The target is late lactation protein B-like, from opossums (Didelphinae). Its binding site spans several strands and their neighbouring loops, mixing hydrophobic patches with charged and polar side chains.

Target sequence: MKILFLTIALSLFTILQAGPSITSENMFKDKYYINSIVSSMELLENINVTMSPLTFSQFKDGNMEVTLTSKTSGKCEEMKVKLKKTDDPMKFSVDEGKRDVYITKTSVPDHWIIICEGELHGKQIRVAKLVGPNTYANPLAMKEFKEFIKKEGLGDKRIISPSQEESCTPE

Starting design, a 64-residue minibinder: DNEEELKDALAKIPFQEVFVSKEDLLKIAKKYGFDDDEAMEFFKKHFDIRVNDNGNYMLKLKPQ

This is the structural model for those sequences.
């Protein structure tokens, strides 16, 4: 049997037993906004996009849920996205394993970088998002985001700044 | 063909989980040879659609 296989198994064992993970702590505040988006597959057109505010929920089993709210027919409706924990504490599986989501901290409190990876028609697609507590981007967090996307090979892609939908409260 | 190219172009939107105006979606579809009625039929055929009170669309690609 290959030494690499044994090494991987030992690493996973250590992660599961030794360290706290982002999913074992409630690190999220009430509401977040997507301040910036970069995609490896850009739309061919300049279009205006809008975002709903996001809420993150952490569960005891380490899974997470992202809730988006929007007004539909005069009511505040929710769309929920389940993030299933993996052996990597920063990595979640989404859509029955069809997509991976990575959540990492910036040096700015309550500012996160979220990377969604998946496959679209046989090609990998990656989307990086800067998430923060305000509708406008924090300058230091934006600087860190720009440095991050360069390191990820996305530095030549357009940074999209979505408009924000008005927040609403369900029920 | 134009249908697969439009499907590929629009599938990038759900990956970003953003809302886009109907006007912009129709403009994109027109570049692929779809008039408004053809485009709306195409969107309904290939995507689950959520529309907010501002008239903006979120598209989610249907399972194959």
């Amino acid at each position: 049997m290959k030494i690499l296989f044994l090494t991987i198994a030992l690493s996973l064992f250590t992660i599961l037993q030794a360290g706290p993970s982002i999913t074992s702590e409630n690190m999220f505040k009430d509401k977040y906004y997507i301040n910036s988006i970069v995609s490896s597959m850009e739309l061919l057109e300049n279009i205006n996009v809008t975002m709903s505010p996001l809420t993150f929920s952490q569960f005891k089993d380490g899974n997470m849920e992202v809730t988006l709210t929007s007004k539909t027919s005069g009511k505040c409706e929710e769309m929920k996205v389940k993030l299933k924990k993996t052996d990597d504490p920063m990595k979640f599986s989404v859509d029955e394993g069809k997509r991976d989501v990575y959540i990492t901290k910036t040096s700015v409190p309550d500012h996160w970088i979220i990377i969604c990876e998946g496959e679209l028609h046989g090609k990998q697609i990656r989307v990086a998002k800067l998430v923060g507590p305000n509708t406008y981007a924090n300058p230091l967090a934006m600087k860190e985001f720009k440095e991050f996307i360069k390191k990820e090979g996305l530095g030549d892609k357009r940074i999209i700044s979505p408009s924000q939908e008005e927040s609403c409260t369900p029920e | 063909d134009n249908e697969e190219e439009l499907k590929d172009a629009l599938a990038k939107i759900p990956f970003q989980e953003v809302f886009v105006s109907k006007e912009d979606l129709l403009k994109i579809a027109k570049k692929y040879g779809f008039d408004d009625d053809e485009a709306m039929e195409f969107f309904k055929k290939h995507f689950d659609i959520r529309v907010n009170d501002n008239g903006n669309y979120m598209l989610k690609l249907k399972p194959q």

All structures and outcomes here are model predictions, untested by experiment. Each step changes the binder, beginning from the running best.

Q: Would I28V tighten or loosen the grip on the target?

A: Neither, by prediction. In binder helix 2, Ile28 rests against target Glu45 and Ile47. The smaller valine keeps Ile47 and trades Glu45 for Leu44, apparently an even exchange. The starting design stays.

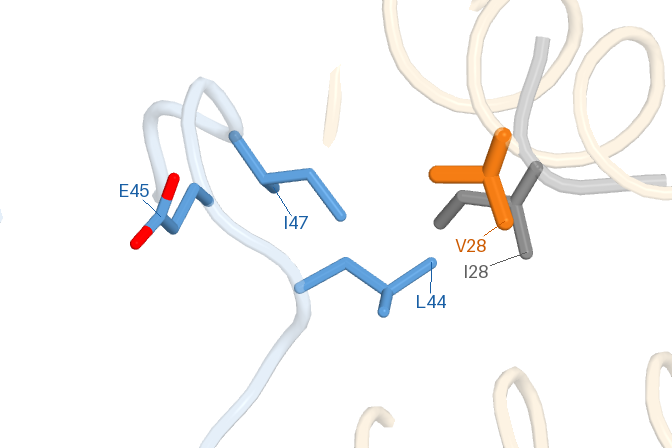
I28V near target Leu44, Glu45 and Ile47, with the old side chain gray, the new one orange and target residues blue. In every panel, a dashed line is a polar contact in that particular model; the text counts only contacts that most of the models share.

Q: With E17W, is binding tightened or loosened?

A: Seemingly neither, in the model. The binder's loop residue Glu17 gives up a salt bridge to target Arg99, while tryptophan lies against target Val66 and Lys129. The new packing may offset the lost polar contacts. Glu17 is retained.

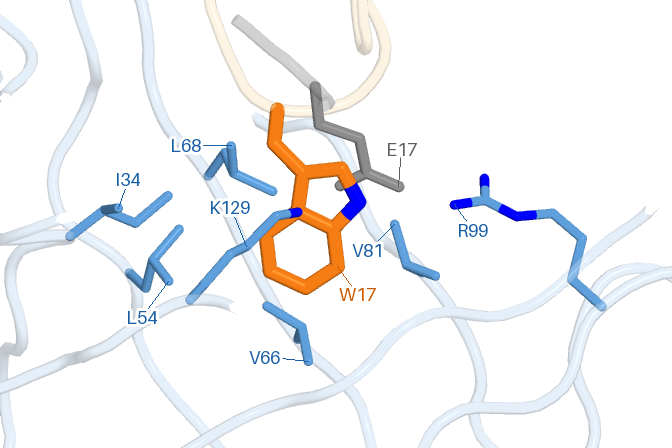
E17W with target residues including Val66, Arg99 and Lys129.

Q: Would D8N be preferred over the running best?

A: No; neither is predicted to bind better. Aspartate and asparagine in binder helix 1 both touch and hydrogen-bond to target His121, so the charge seems dispensable.

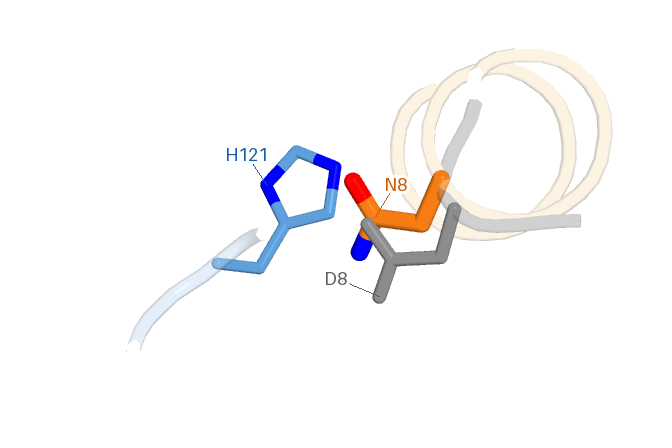
D8N beside target His121.

Q: Is A9Q a gain, a loss or neutral for binding?

A: A large predicted gain. Ala9 in binder helix 1 only grazes target Leu43, whereas the longer glutamine settles against target Leu44, which plausibly helps. Elsewhere, binder Glu17 adds a salt bridge to target Lys129, although binder Phe15 loses some packing. A9Q is carried forward.

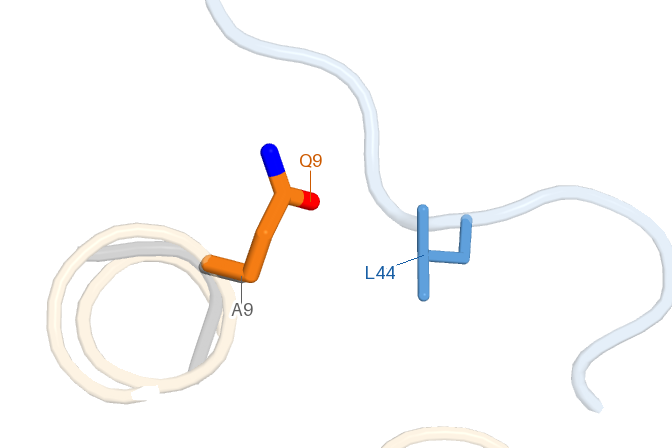
A9Q beside target Leu44.

Q: Would E4P+R50Q tighten or loosen the grip?

A: Loosen it, the model suggests. Binder position 4 has no lasting target contact either way. In strand 2, Gln50 keeps target Met79 but replaces arginine's salt bridge to target Glu77 with a hydrogen bond to Ser70. Either the lost charge pair or proline's strain on helix 1 could be responsible.

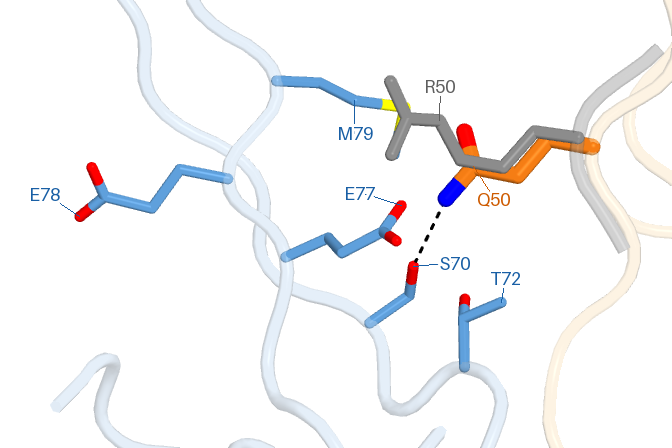
R50Q near target Ser70, Glu77 and Met79.

Q: With I28F, is binding tightened or loosened?

A: Loosened, by the look of the prediction. Phenylalanine meets target Ile47 as isoleucine does, but binder Asp24 loses its own packing there. The ring may crowd this part of helix 2.

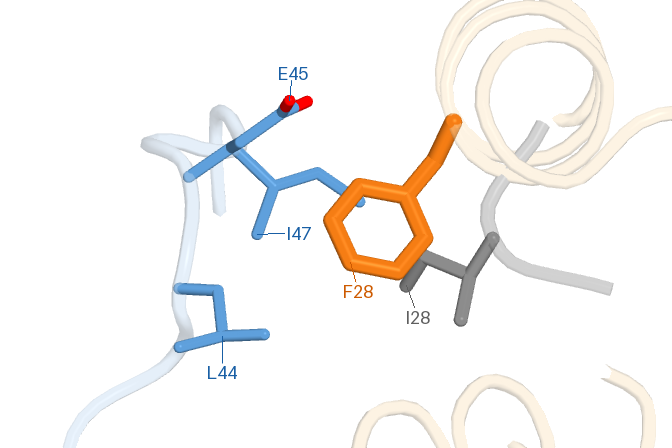
I28F near target Leu44, Glu45 and Ile47.

Q: Would Y57I be preferred for engaging the target?

A: Yes, it is predicted to bind better, and it joins A9Q in the running best. Neither side chain at this position in binder strand 3 touches the target consistently, so the contacts do not explain the gain.

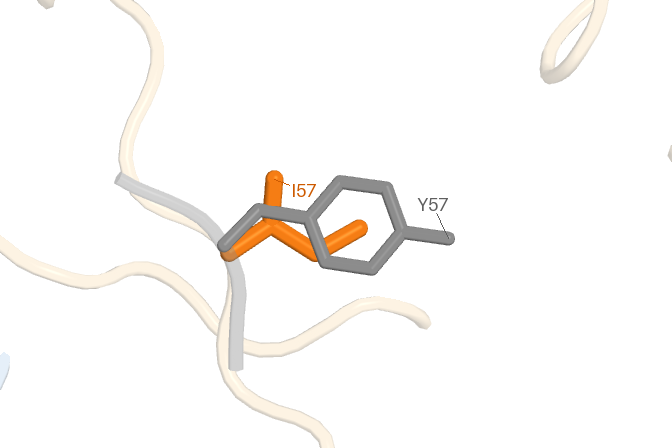
Y57I, with no target residue close enough to draw.

Q: Does D8E count as gain, loss or neutral?

A: Neutral, as computed, so Asp8 stays. Glutamate still leans on target His121 but drops the hydrogen bond, suggesting that this bond contributes little.

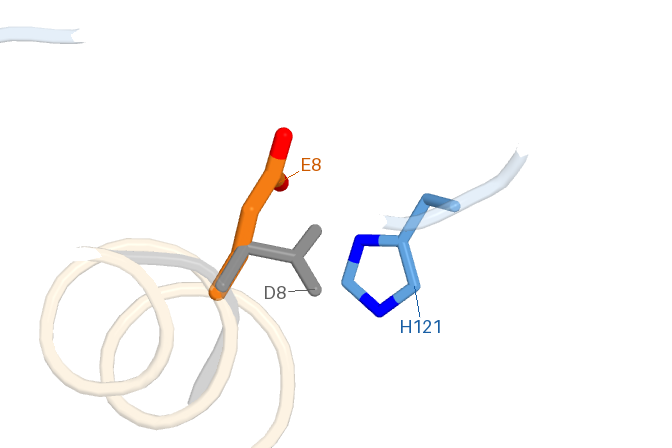
D8E beside target His121.

Q: Would V18I tighten or loosen the hold on the target?

A: Loosen it greatly, by prediction. In this binder loop, both side chains nestle against target Val49 and Met51, but the neighbouring binder Phe19 shifts from target Met79 toward Thr50. One extra carbon may be too much for a snug site.

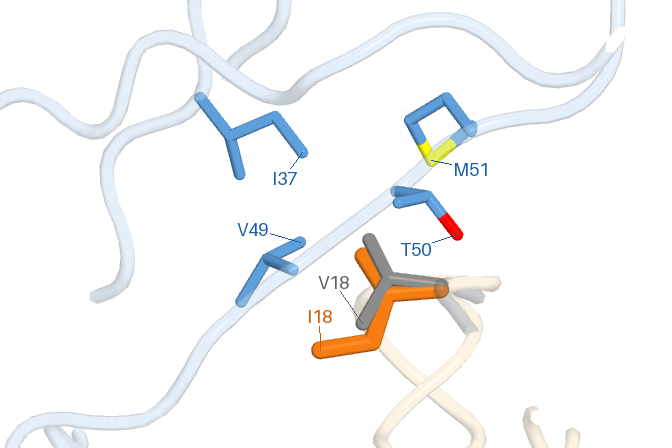
V18I among target Ile37, Val49, Thr50 and Met51.

Q: With Y32S, is binding tightened or loosened?

A: Much loosened, in the model. Tyr32 in binder helix 2 merely brushes target Leu44, and serine makes no stable contact. Yet binder Asn54 and Asn56 both lose hydrogen bonds to target Glu165, so the ring may support the binder's own shape.

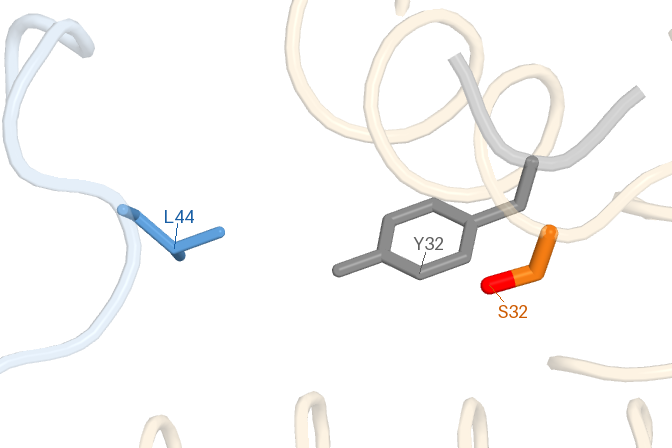
Y32S near target Leu44.

Q: Would D24F be preferred over the running best?

A: No, the running best is expected to bind far better. Asp24 in binder helix 2 touches target Ile47 and hydrogen-bonds to the backbone of target Asn48. Phenylalanine contacts target Glu45 and Ile47 but cannot form that bond, and the added bulk seems a poor substitute.

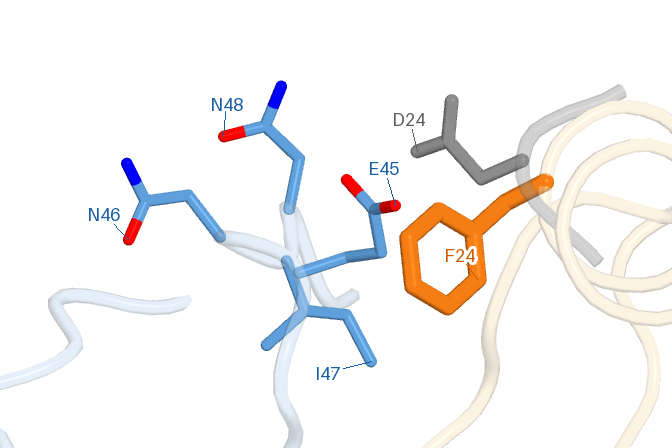
D24F near target Glu45, Asn46, Ile47 and Asn48.

Q: Is F15I a gain, a loss or neutral?

A: A large computed loss. Phe15 in binder helix 1 spreads across target Gly118, Leu120 and Ile125, while isoleucine reaches only Ile125. A flat ring probably suits the surface over glycine better than a short, branched side chain does.

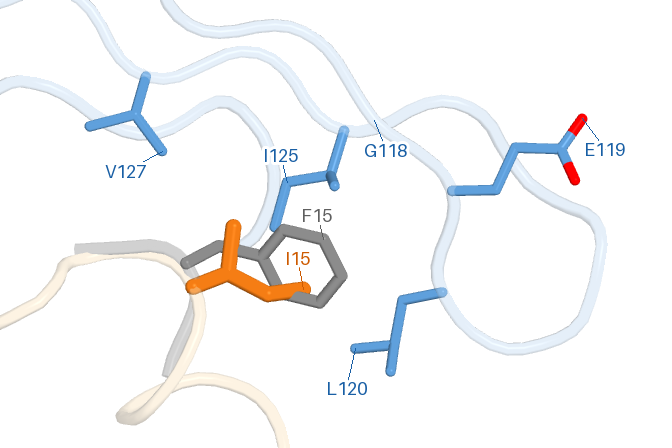
F15I near target Gly118, Leu120 and Ile125.

Q: Would Q9V+F19H tighten or loosen the grip?

A: Loosen it sharply, the model predicts. Beforehand, binder Gln9 touches target Leu44 and hydrogen-bonds to its backbone, while binder Phe19 pairs with the backbone of target Thr50 and meets Met79. The variant cannot be placed reliably on the target, so its contacts are unknown and this step cannot apportion blame.

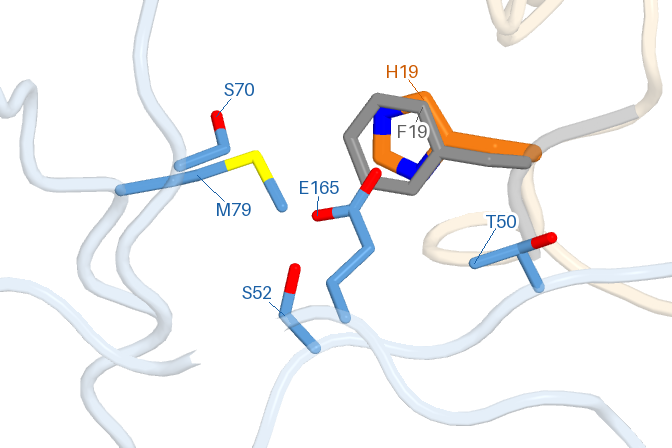
F19H, made together with Q9V, near target Thr50, Ser70 and Met79.

Q: With M58R, is binding tightened or loosened?

A: Seemingly neither, as modelled, and Met58 stays. Both side chains reach from binder strand 3 to target Met79, with arginine's hydrocarbon stem presumably standing in for methionine.

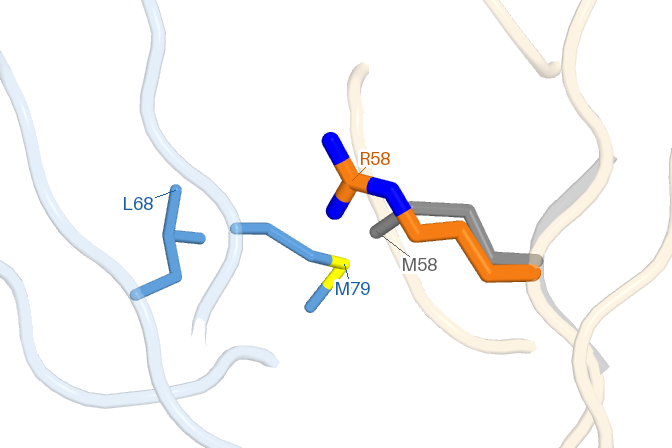
M58R near target Leu68 and Met79.

Q: Would F19H alone be preferred over the running best?

A: No, the running best is predicted to bind better. Histidine in binder strand 1 keeps the backbone hydrogen bond to target Thr50 but loses target Met79, which likely favors a larger, less polar ring. The setback is milder than with Q9V+F19H, hinting that Q9V adds harm in that pair.

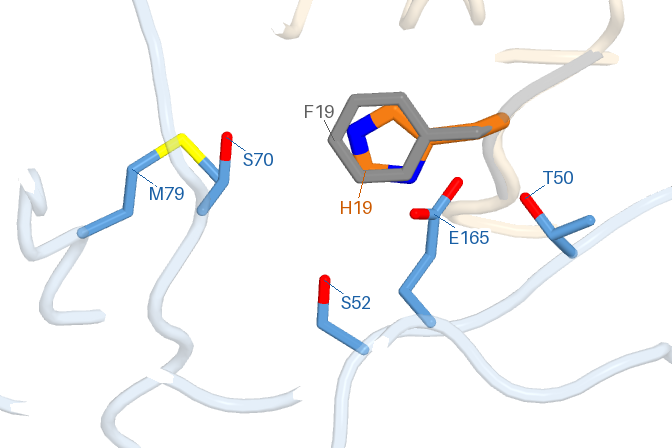
F19H near target Thr50, Ser70 and Met79.

Q: Does F15Y rate as gain, loss or neutral?

A: Neutral, by prediction, so Phe15 remains. Tyrosine preserves the contacts with target Gly118, Leu120 and Ile125, and adds Arg99 and a hydrogen bond to the Glu119 backbone. The aromatic ring appears to be what counts.

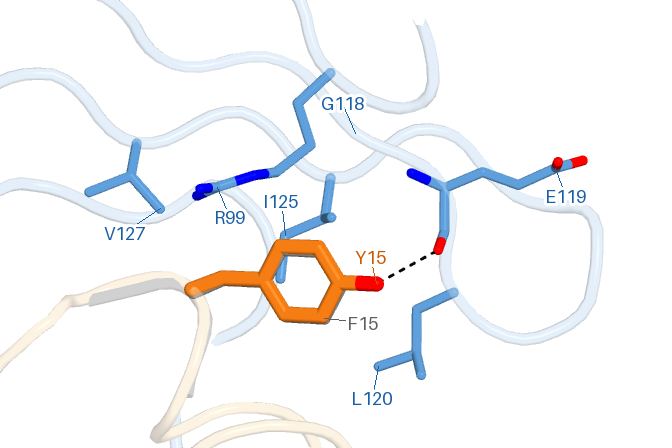
F15Y near target Arg99, Gly118, Glu119, Leu120 and Ile125.

Q: Would V20M tighten or loosen the hold?

A: Loosen it greatly, as computed. Val20 in binder strand 1 sits against target Ile47, and with methionine no dependable bound arrangement emerges. The longer side chain may not fit, though there are no new contacts to confirm this.

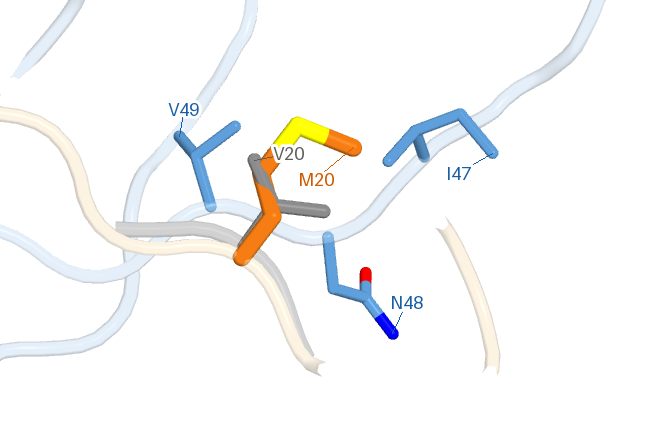
V20M near target Ile47, Asn48 and Val49.

Q: With K7L+M58Y, is binding tightened or loosened?

A: Tightened, by the look of the model, and both changes are kept. Binder position 7 has no persistent target contact before or after, and Tyr58 meets target Met79 as methionine does. Binder Gln16, Phe19 and Ile28 gain contacts with target Leu43, Leu68 and Leu44 respectively, while the salt bridge to target Lys129 is among the contacts lost. Broader hydrophobic packing may explain the gain, but neither change can claim it alone.

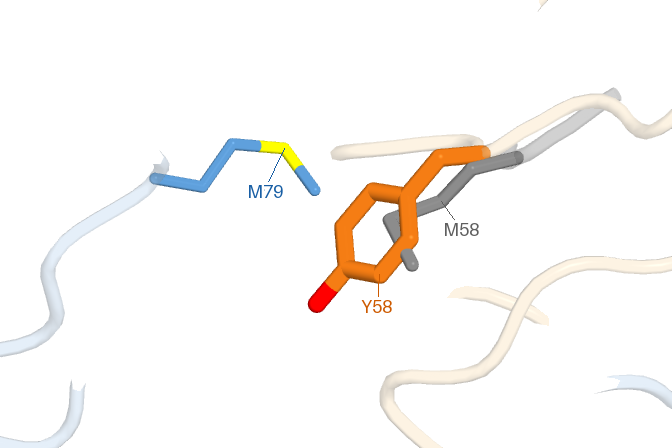
M58Y beside target Met79.

Q: Would D8L+Y58V be preferred over the running best?

A: No, the running best is expected to bind far better. Binder Leu8 presses on target His121, which aspartate now only skims, and binder Val58 still reaches target Met79. However, binder Ile13 loses target Leu43, and binder Phe15 loses target Glu119 and Leu120. Helix 1 may have shifted, through either change or both.

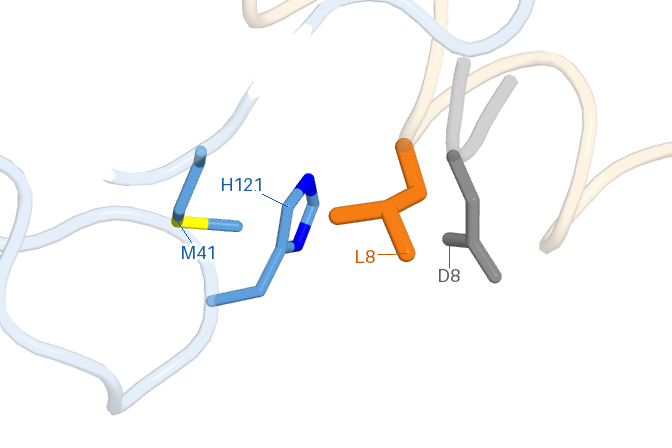
D8L near target Met41 and His121.

The best design overall is K7L+A9Q+Y57I+M58Y. It is predicted to bind far better than the start, and its interface is modelled with confidence.

Final sequence: DNEEELLDQLAKIPFQEVFVSKEDLLKIAKKYGFDDDEAMEFFKKHFDIRVNDNGNIYLKLKPQ

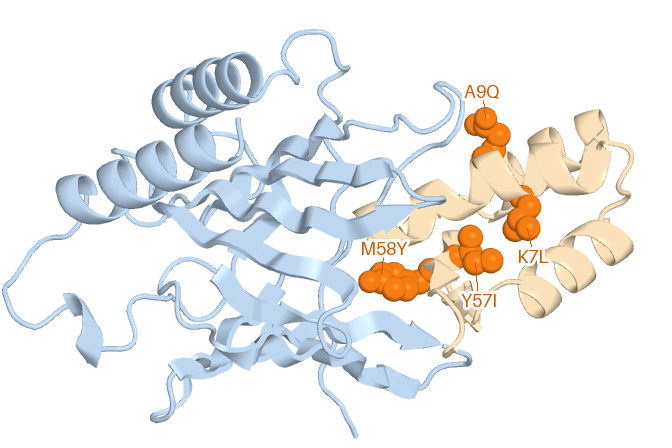
The final complex, with the target pale blue, the binder pale orange and side chains that differ from the start as orange spheres.

The predictions favor a binder that fits closely along the target loop from Leu43 to Met51. On the binder, that means glutamine at 9, compact valines at 18 and 20, a hydrogen-bonding aspartate at 24, and isoleucine or valine at 28. They also favor an aromatic ring at binder position 15, over target Gly118, Leu120 and Ile125, and phenylalanine at 19, pairing with the target backbone at Thr50 and reaching Met79. Binder Arg50, opposite target Glu77, seems worth keeping, although it is only changed as part of a pair.

The model also prefers binder Tyr32 and Ile57 despite little or no target contact, and Leu7 together with Tyr58. Binder position 8 tolerates similar polar residues, and 17 accepts tryptophan. The changes to avoid, by prediction, are added bulk at 18, 20, 24 or 28, loss of the ring at 15 or 32, histidine at 19, and the combination D8L+Y58V.